Designing a nanobody against a LIM domain from Digenea

The target is a LIM zinc-binding domain-containing protein from Digenea, and the sequence used here may represent just one of its domains. The site is a helical stretch near the C-terminus, together with the tail that follows it and the neighbouring strands and loops.

Target sequence: MPKTEKCVRCGKSVYANERMEAGDKIWHRLCFRCSVCDMSLNLNNYAQSDQILYCKKHYQENVLAKNTQTPI

The binder is a 121-residue nanobody, numbered sequentially along its chain rather than by an antibody convention.

Starting design: QVQLVESGGGLVQAGGSLRLSCAASGYISSSNIFGWFRQAPGKEREGVAAMNYDGLVTLYADSVKGRFTISRDKGKNTVYLQMDSLKPEDTATYYCAARKYIGGEYGKKQWGQGTQVTVSS

Folding the sequences together gives this model.
């Protein structure tokens, strides 16, 4: 029997032909998108923080670049 | 909380290579980001390289791009900085750093003790 898994982004059931697994989480293929620009993501171009997905560009700009400052 | 211990620093001739290691212990999750920073005497500490938990996204300072590579081994909870084509201006104390980024907000940055890198002419 297929396992009933829930998409992290929308909370609805995910079946085999729409299933993406990344970061130990399950997503719909169509829900696997950057939270900033809504571009479609794949396993080679995504970044994740908790339940939020980013493309590489927006993760670099919004997360890594700000981190490279020397804040206390 | 994450504890960080750097190693691998030393004296090297210009053009040489070093690999820094940063052993991480404590609670590490997919929300963690890792970085290397450096501070030369009389200068402010500056970011050198950063990466996300999976290593899929990296960022480098322009001065080290193409020469330095950040990576990590999840199994050993160790972050690396491979430094190639070293120059005297790379001389500094190098610090490993880690923090979480959750819900658009940064957690407190945790620092290692630092390891000295000296590049002679």
């Amino acid at each position: 029997m297929p396992k009933t898994e829930k998409c992290v982004r929308c909370g609805k059931s995910v079946y085999a032909n729409e299933r993406m697994e990344a970061g130990d989480k399950i997503w719909h293929r169509l829900c696997f998108r950057c939270s900033v620009c809504d571009m479609s993501l794949n396993l080679n171009n995504y970044a994740q923080s908790d339940q939020i997905l980013y493309c590489k560009k927006h993760y670099q700009e919004n997360v890594l670049a700000k981190n490279t400052q020397t804040p206390i | 909380q994450v504890q960080l211990v750097e190693s691998g620093g030393g004296l090297v001739q210009a053009g040489g290579s070093l690999r820094l290691s940063c052993a991480a212990s404590g609670y590490i999750s997919s929300s963690n980001i890792f970085g290397w920073f450096r501070q030369a005497p009389g200068k402010e500490r500056e970011g050198v390289a950063a990466m996300n938990y999976d290593g899929l996204v990296t960022l480098y300072a322009d001065s080290v791009k193409g020469r330095f590579t950040i990576s990590r081994d999840k199994g050993k909870n160790t972050v690396y900085l491979q430094m190639d084509s070293l120059k005297p201006e790379d001389t500094a104390t190098y610090y490993c750093a880690a923090r979480k980024y959750i819900g658009g907000e940064y957690g407190k940055k945790q620092w290692g003790q630092g390891t000295q890198v000296t590049v002679s002419s």

All the structures and binding outcomes here come from computation, and none has been measured. At the start, CDR2 lies against the target's helix around Tyr59, Gln60 and Leu64, CDR3 reaches from Ser49 to Asn67 and the tail, and CDR1 touches Asp50, Val63 and Leu64. Each candidate is made from, and compared with, the best design so far, called the parent. Edited residues always belong to the binder, and the residues they contact belong to the target.

Candidate 1. Tyr106Ile + Lys109Leu changes two CDR3 residues. Both hydrogen-bond to the backbone of the target's Asn67; Tyr106 also bonds to the Val63 backbone and packs against Val63, Lys66 and Asn67, while Lys109 rests on Pro71. Predicted affinity decreases, and the parent stays. The complex has no reliable pose to inspect. Aliphatic side chains cannot donate those hydrogen bonds, and an aromatic ring is gone too, but the two edits cannot be judged separately.

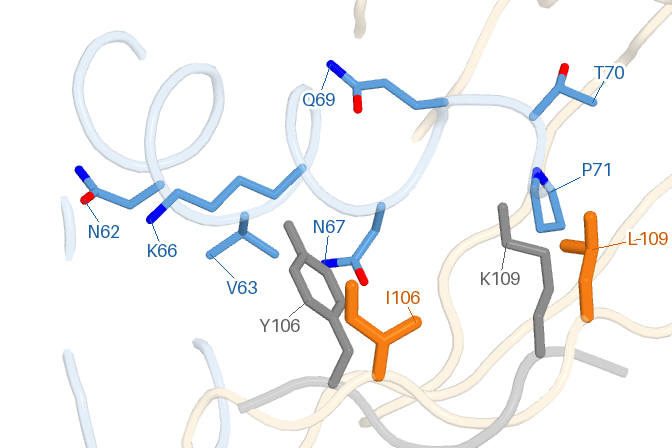
Tyr106Ile + Lys109Leu near the target's Val63, Lys66, Asn67 and Pro71, with old side chains in gray, new ones in orange and target residues in blue. The close-ups each come from a single predicted structure, whose polar contacts are dashed; the text follows the consensus of the predictions, so the two can differ.

Candidate 2. Asn52Asp + Lys109Phe alters a CDR2 residue lying on the target's Tyr59, along with the lysine that bonds to the Asn67 backbone. The modelled interaction gets weaker, so neither edit is kept. Again the binder cannot be placed with confidence. A charge beside an aromatic ring could be costly, as could the loss of a donor at 109.

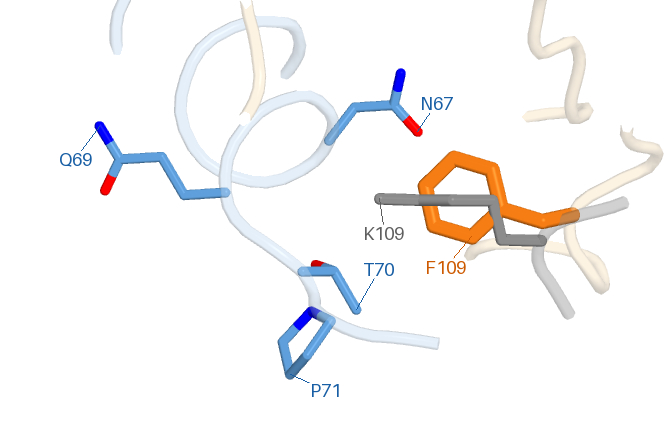
Lys109Phe beside the target's Asn67, Gln69, Thr70 and Pro71.

Candidate 3. Tyr106Phe removes just the hydroxyl from the CDR3 ring that packs on the target's Val63, Lys66 and Asn67 and bonds to the nearby backbone. Predicted affinity is essentially unchanged, and the parent is retained. Phenylalanine gives up the hydrogen bonds but preserves the packing, which suggests that the ring supplies most of this residue's value.

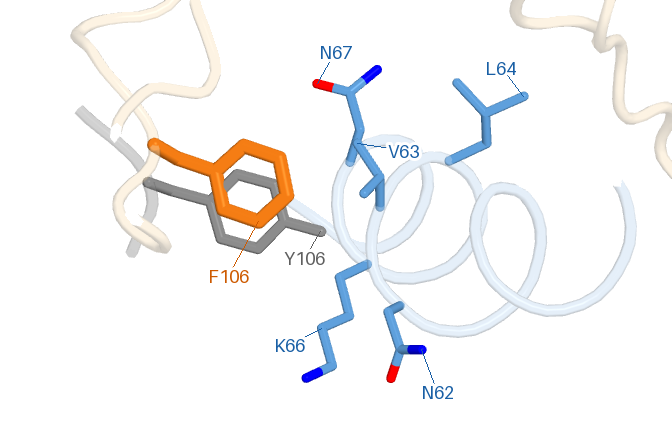
Tyr106Phe against the target's Val63, Lys66 and Asn67.

Candidate 4. Arg99Lys swaps one cation for another at a CDR3 position that hydrogen-bonds to the target's Asn67. The modelled interaction is about as strong as before, and the edit is left behind. Lysine keeps the bond and also packs on Asn67, so either donor seems to serve. Elsewhere, the binder's Ala50 gains contact with Thr68, while its Leu56 leaves Tyr46 and its Tyr101 leaves Ser49 and Val63.

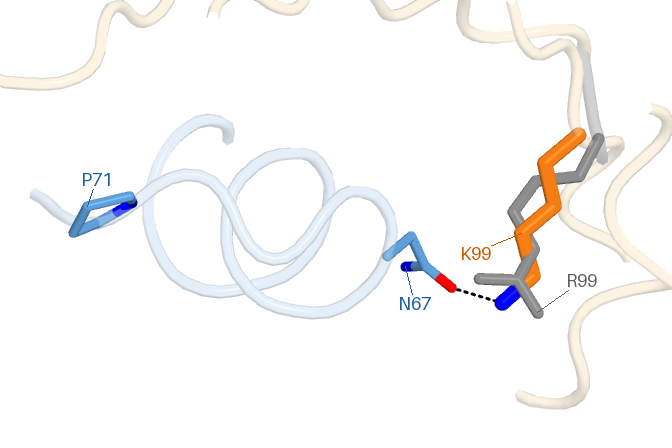
Arg99Lys with the target's Asn67 and Pro71.

Candidate 5. Asn52Arg puts a long, charged side chain where a compact CDR2 amide packs on the target's Tyr59. This is expected to reduce affinity, and Asn52 stays. No dependable pose emerges. Arginine can stack on tyrosine, but there may be too little room for it here.

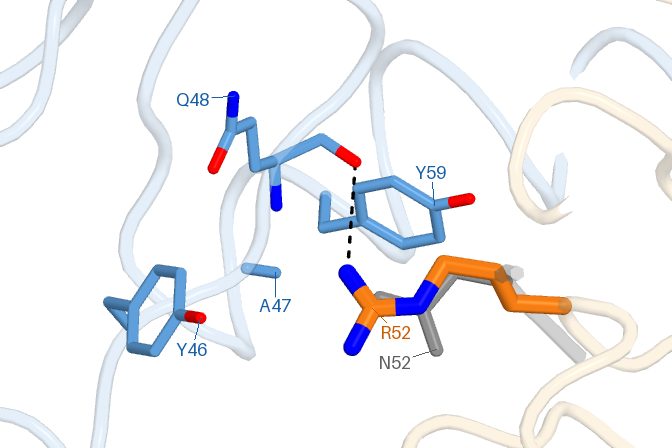
Asn52Arg near the target's Tyr46, Ala47, Gln48 and Tyr59.

Candidate 6. Leu59Ile moves the branch point of a CDR2 side chain that covers Gln60, Leu64 and Ala65 on the target's helix. Predicted affinity holds roughly level, so the parent keeps leucine. Isoleucine loses Gln60 but still meets Leu64 and Ala65, and that hydrophobic contact is probably what counts.

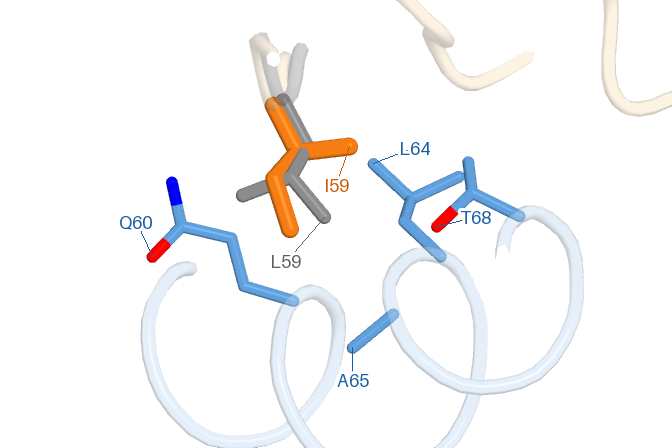
Leu59Ile beside the target's Gln60, Leu64 and Ala65.

Candidate 7. Tyr106Phe + Lys108Glu again trims the ring lying on the target's Val63, Lys66 and Asn67, and reverses the charge of a CDR3 residue with no consistent target contact. The modelled interaction hardly changes, and the pair is not adopted. Phe106 packs as it did alone, and Glu108 finds no lasting partner. Comparison with candidate 3 suggests that the charge at 108 matters little.

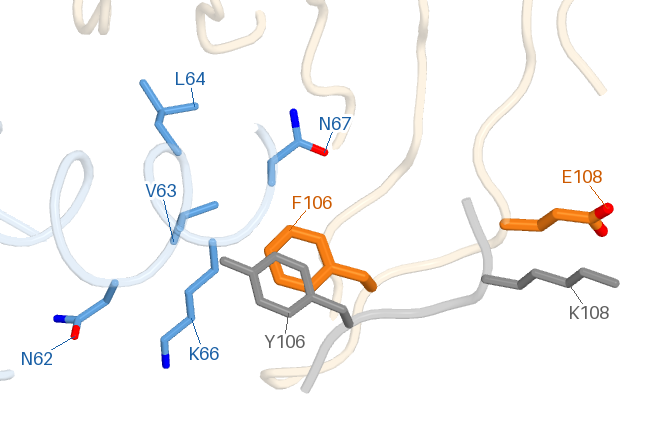
Tyr106Phe + Lys108Glu, with the target's Val63, Lys66 and Asn67 among the residues drawn.

Candidate 8. Val57Glu places an acid in CDR2 where valine nestles among the target's Lys56, Tyr59, Gln60 and Leu64. Predicted affinity decreases, and valine remains. The model settles on no clear arrangement. Although Lys56 offers a possible salt bridge, burying a larger, charged group against this helix face probably costs more than it returns.

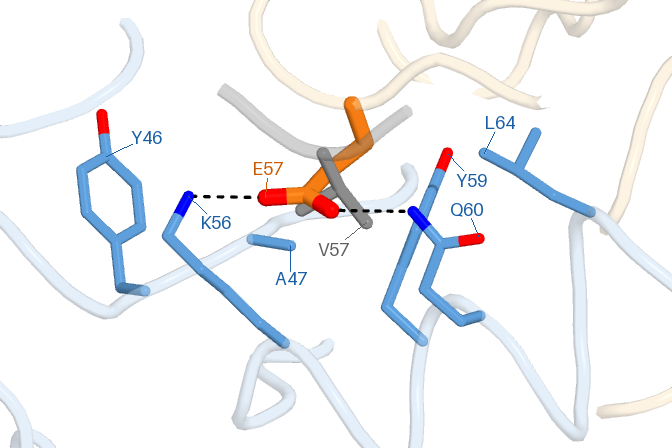
Val57Glu among the target's Lys56, Tyr59, Gln60 and Leu64.

Candidate 9. Asp54Asn neutralizes a CDR2 residue that only grazes the target's Tyr46. The modelled interaction gets stronger, and this candidate becomes the parent. Asn54 hydrogen-bonds to Tyr46, and the binder's Lys109 picks up packing on Ile72. The amide has almost the same shape as the carboxylate but can donate a hydrogen bond, which plausibly accounts for the gain.

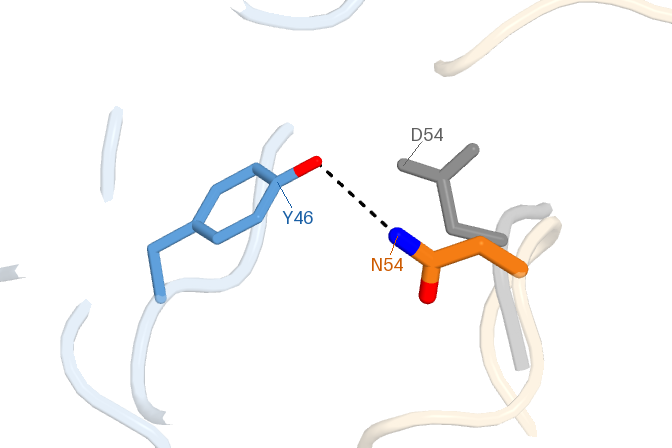
Asp54Asn next to the target's Tyr46.

Candidate 10. Tyr101Ser removes a CDR3 ring that packs on the target's Val63, at a residue whose backbone bonds to Ser49. The edit is expected to reduce affinity and is dropped. The resulting pose is too uncertain to read. Serine has the same backbone groups to offer, so the likelier loss is the ring, which covers Val63 and may steady the loop.

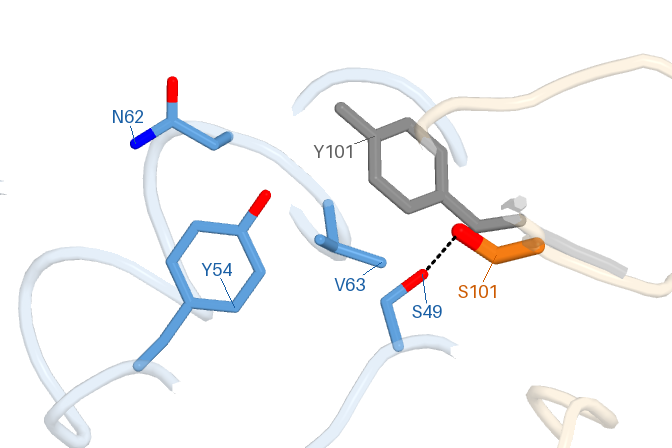
Tyr101Ser near the target's Ser49, Tyr54, Asn62 and Val63.

Candidate 11. Ser30Val + Tyr101Asp changes a CDR1 serine resting on the target's Gln48 and the tyrosine that spans Ser49 and Val63. Predicted affinity decreases, leaving the parent in place. Val30 packs on Gly23 instead. Asp101 bonds to Ser49 but no longer covers Val63, and the binder's Tyr106 loses its bond to the Asn67 backbone. This fits a need for the ring at 101, though Val30 may contribute to the decline.

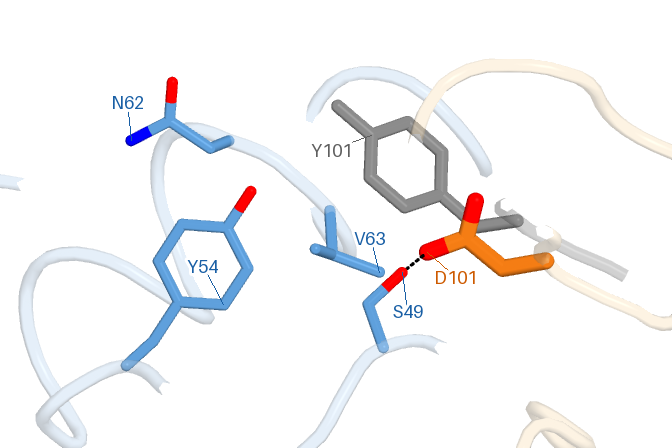
Tyr101Asp with the target's Ser49, Tyr54, Asn62 and Val63.

Candidate 12. Arg99Gln + Lys109Tyr replaces two CDR3 cations facing the target's tail. In the current parent, Arg99 bonds to Asn67 and Thr70, while Lys109 bonds to the backbone of Asn67, Thr70 and Pro71 and packs on Pro71 and Ile72. Predicted affinity increases sharply, and both edits are carried forward. Gln99 and Tyr109 each bond to Asn67, and the new ring lies on Gln69 and Thr70. The binder's Phe37 gains Thr70 and its Tyr106 gains Gln69, while its Ile33 releases Val63 and its Trp111 releases Pro71. Neutral polar groups may suit this uncharged stretch because they are cheaper to bury than cations, but the credit belongs to the pair.

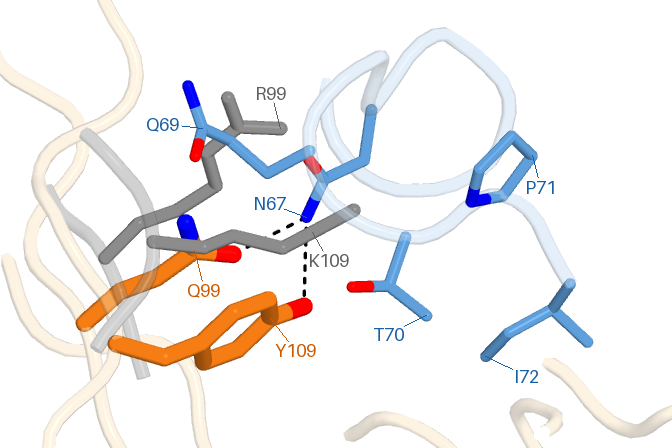
Arg99Gln + Lys109Tyr along the target's Asn67, Gln69, Thr70, Pro71 and Ile72.

Candidate 13. Leu56Phe + Tyr106His alters a CDR2 leucine now touching the target's Asn44 and Asn45, and the ring that covers Val63, Lys66, Asn67 and Gln69. The modelled interaction gets weaker, and both edits are discarded. Phe56 shifts to Tyr46 and Lys56. His106 keeps the Val63 backbone bond but loses the one to Asn67, along with packing on Lys66 and Gln69. Its smaller, more polar ring is a plausible cause, though Phe56 cannot be excluded.

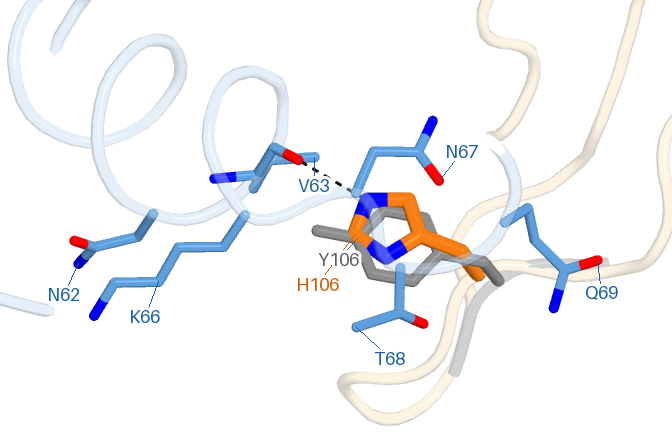
Tyr106His beside the target's Val63, Lys66, Asn67 and Gln69.

Candidate 14. Val57Leu adds one carbon to the side chain seated among the target's Lys56, Tyr59, Gln60 and Leu64. Predicted affinity decreases steeply, so valine is kept. Leucine reaches only Lys56 and Tyr59, and the binder's Leu59 comes off Gln60 too. In CDR1, the bond to the Asp50 backbone passes from Ser31 to Ser30. The fit at 57 appears so close that even a slightly longer hydrophobic residue disturbs how CDR2 sits on the helix.

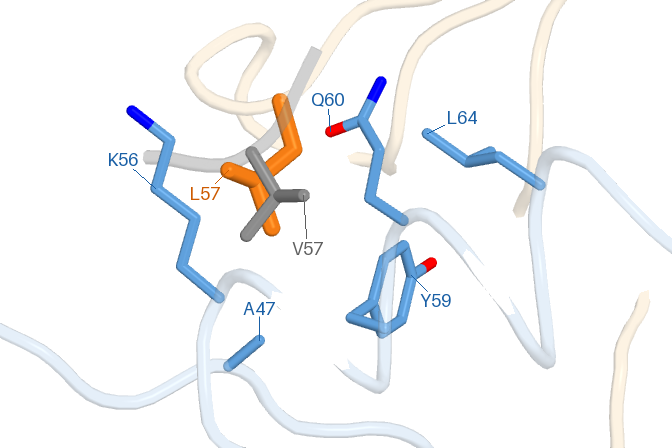
Val57Leu with the target's Lys56, Tyr59, Gln60 and Leu64.

Candidate 15. Asn32Leu + Ile33Leu edits adjacent CDR1 residues, the first brushing the target's Tyr59 and the second packing on Leu64. Together they are expected to reduce affinity, and neither is retained. Leu32 has no persistent contact, whereas Leu33 spreads over Tyr59, Val63 and Leu64. The binder's Ser31 loses its bond to the Asp50 backbone, so a change in loop shape may outweigh the extra packing.

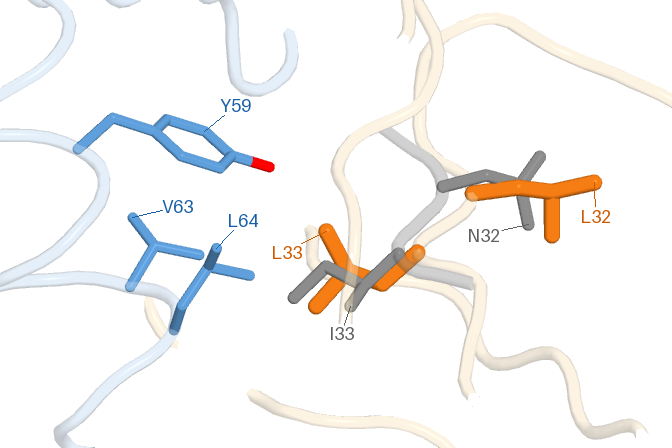
Asn32Leu + Ile33Leu near the target's Tyr59, Val63 and Leu64.

Candidate 16. Leu56Arg + Gly107Tyr introduces a charge at the CDR2 residue on the target's Asn44 and Asn45, and a ring at a CDR3 glycine that skims Gln69. The modelled interaction gets much weaker, and the parent stands. With no trustworthy pose, contacts cannot explain the result. Either the arginine or the added bulk in CDR3 could be responsible.

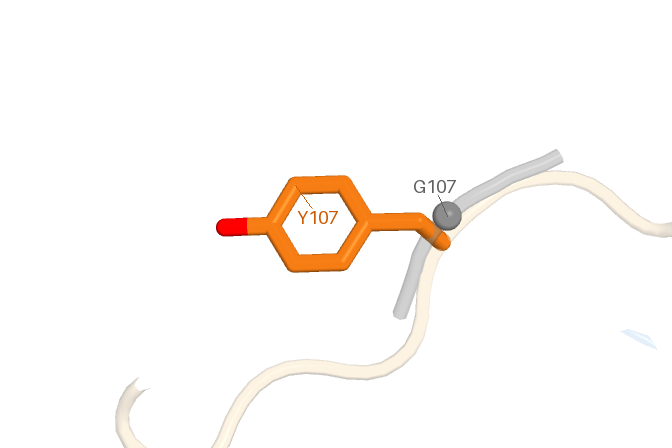
Gly107Tyr laid onto the parent's pose, with no target residue near enough to draw.

Candidate 17. Val57Phe + Gly107Leu enlarges both the valine on the target's Lys56, Tyr59, Gln60 and Leu64 and the glycine near Gln69. There is a large decrease in predicted affinity, and the pair is set aside. Phe57 keeps Lys56 and Tyr59 but trades Gln60 and Leu64 for Asn45, Tyr46, Ala47 and Cys55, while Leu107 makes no stable contact. The binder's Leu56 gains Tyr46, but its Ile33, Leu59 and Tyr106 lose Leu64, Gln60 and Gln69, respectively. The retreat from the helix echoes candidate 14 and points to excess bulk at 57, although Leu107 may share the blame.

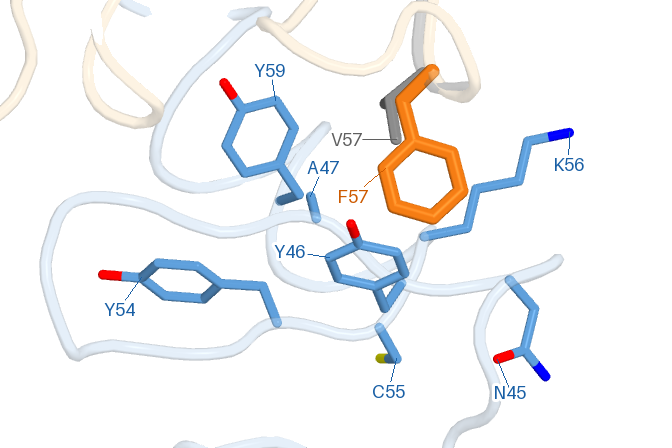
Val57Phe among the target's Asn45, Tyr46, Ala47, Cys55, Lys56 and Tyr59.

Candidate 18. Ser30His + Ile102Ser changes the CDR1 serine on the target's Gln48 and a CDR3 isoleucine now only loosely touching Ser49 and Asp50. The combination is expected to enhance affinity and becomes the new parent. His30 packs on Gly23 and Asp24 and hydrogen-bonds to Asp24. Ser102 bonds to Asp50, as do the binder's Ser31 and the backbone of its Gly103. Both edits bring donors to acidic loops, a likely source of the gain, though their separate shares are unknown.

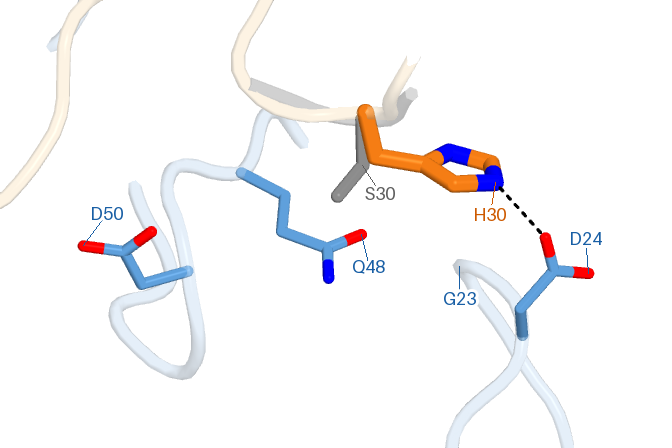
Ser30His with the target's Gly23, Asp24, Gln48 and Asp50.

Candidate 19. Gly107Thr gives a small, branched side chain to the CDR3 glycine at the edge of the target's Gln69. Predicted affinity stays about the same, and the parent is unchanged. Thr107 bonds to Gln69 through its backbone, with no evident benefit. Glycine therefore seems not to be essential here.

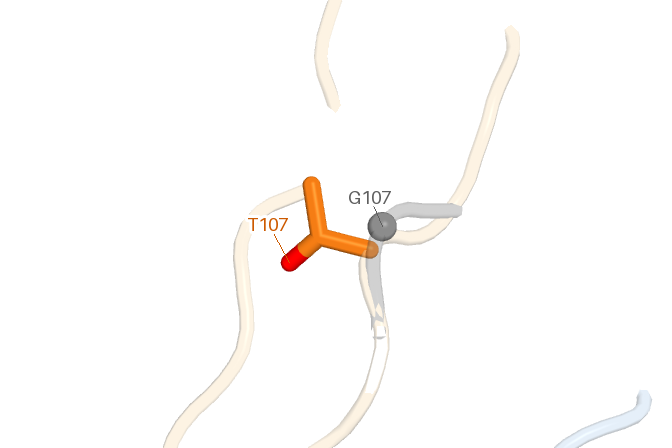
Gly107Thr, shown with no target residue in drawing range.

The best design overall is candidate 18, which carries Ser30His + Asp54Asn + Arg99Gln + Ile102Ser + Lys109Tyr. Its predicted affinity is far higher than that of the starting design, and its interface is modelled with confidence.

Final design: QVQLVESGGGLVQAGGSLRLSCAASGYISHSNIFGWFRQAPGKEREGVAAMNYNGLVTLYADSVKGRFTISRDKGKNTVYLQMDSLKPEDTATYYCAAQKYSGGEYGKYQWGQGTQVTVSS

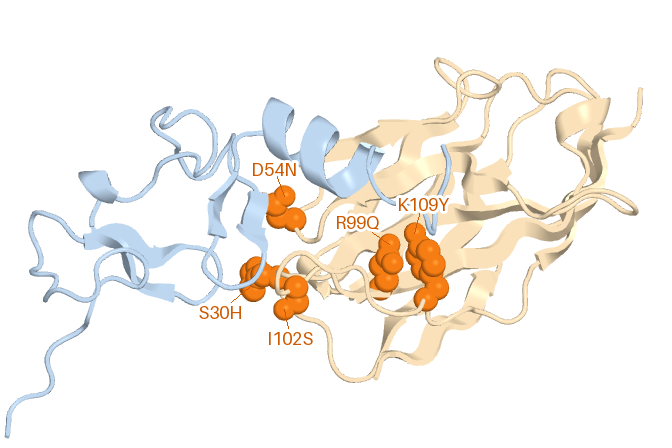
The whole final complex, with the target in pale blue, the binder in pale orange and the side chains that differ from the start as orange spheres.

On the target's helix, the predictions favor closely fitted packing. The binder's Val57 sits among Lys56, Tyr59, Gln60 and Leu64, supported by Ile33, a compact Asn52, and leucine or isoleucine at 59. Around the target's Val63 they favor large aromatic rings, with tyrosine at binder position 101 and tyrosine or phenylalanine at 106.

Around that core, the predictions favor neutral hydrogen-bond donors. The binder's Asn54 meets the Tyr46 backbone, Gln99 and Tyr109 together engage Asn67 and the tail, and His30 and Ser102 together address Asp24 and Asp50, with help from Ser31 and Gly103. Position 108 tolerates either charge, and 107 accepts threonine.

The clearest things to avoid, by these predictions, are a larger or charged residue at 57, arginine at 52 and loss of the ring at 101. Leu56 is best left alone and bulky residues at 107 deserve caution, though the evidence for both comes only from paired edits.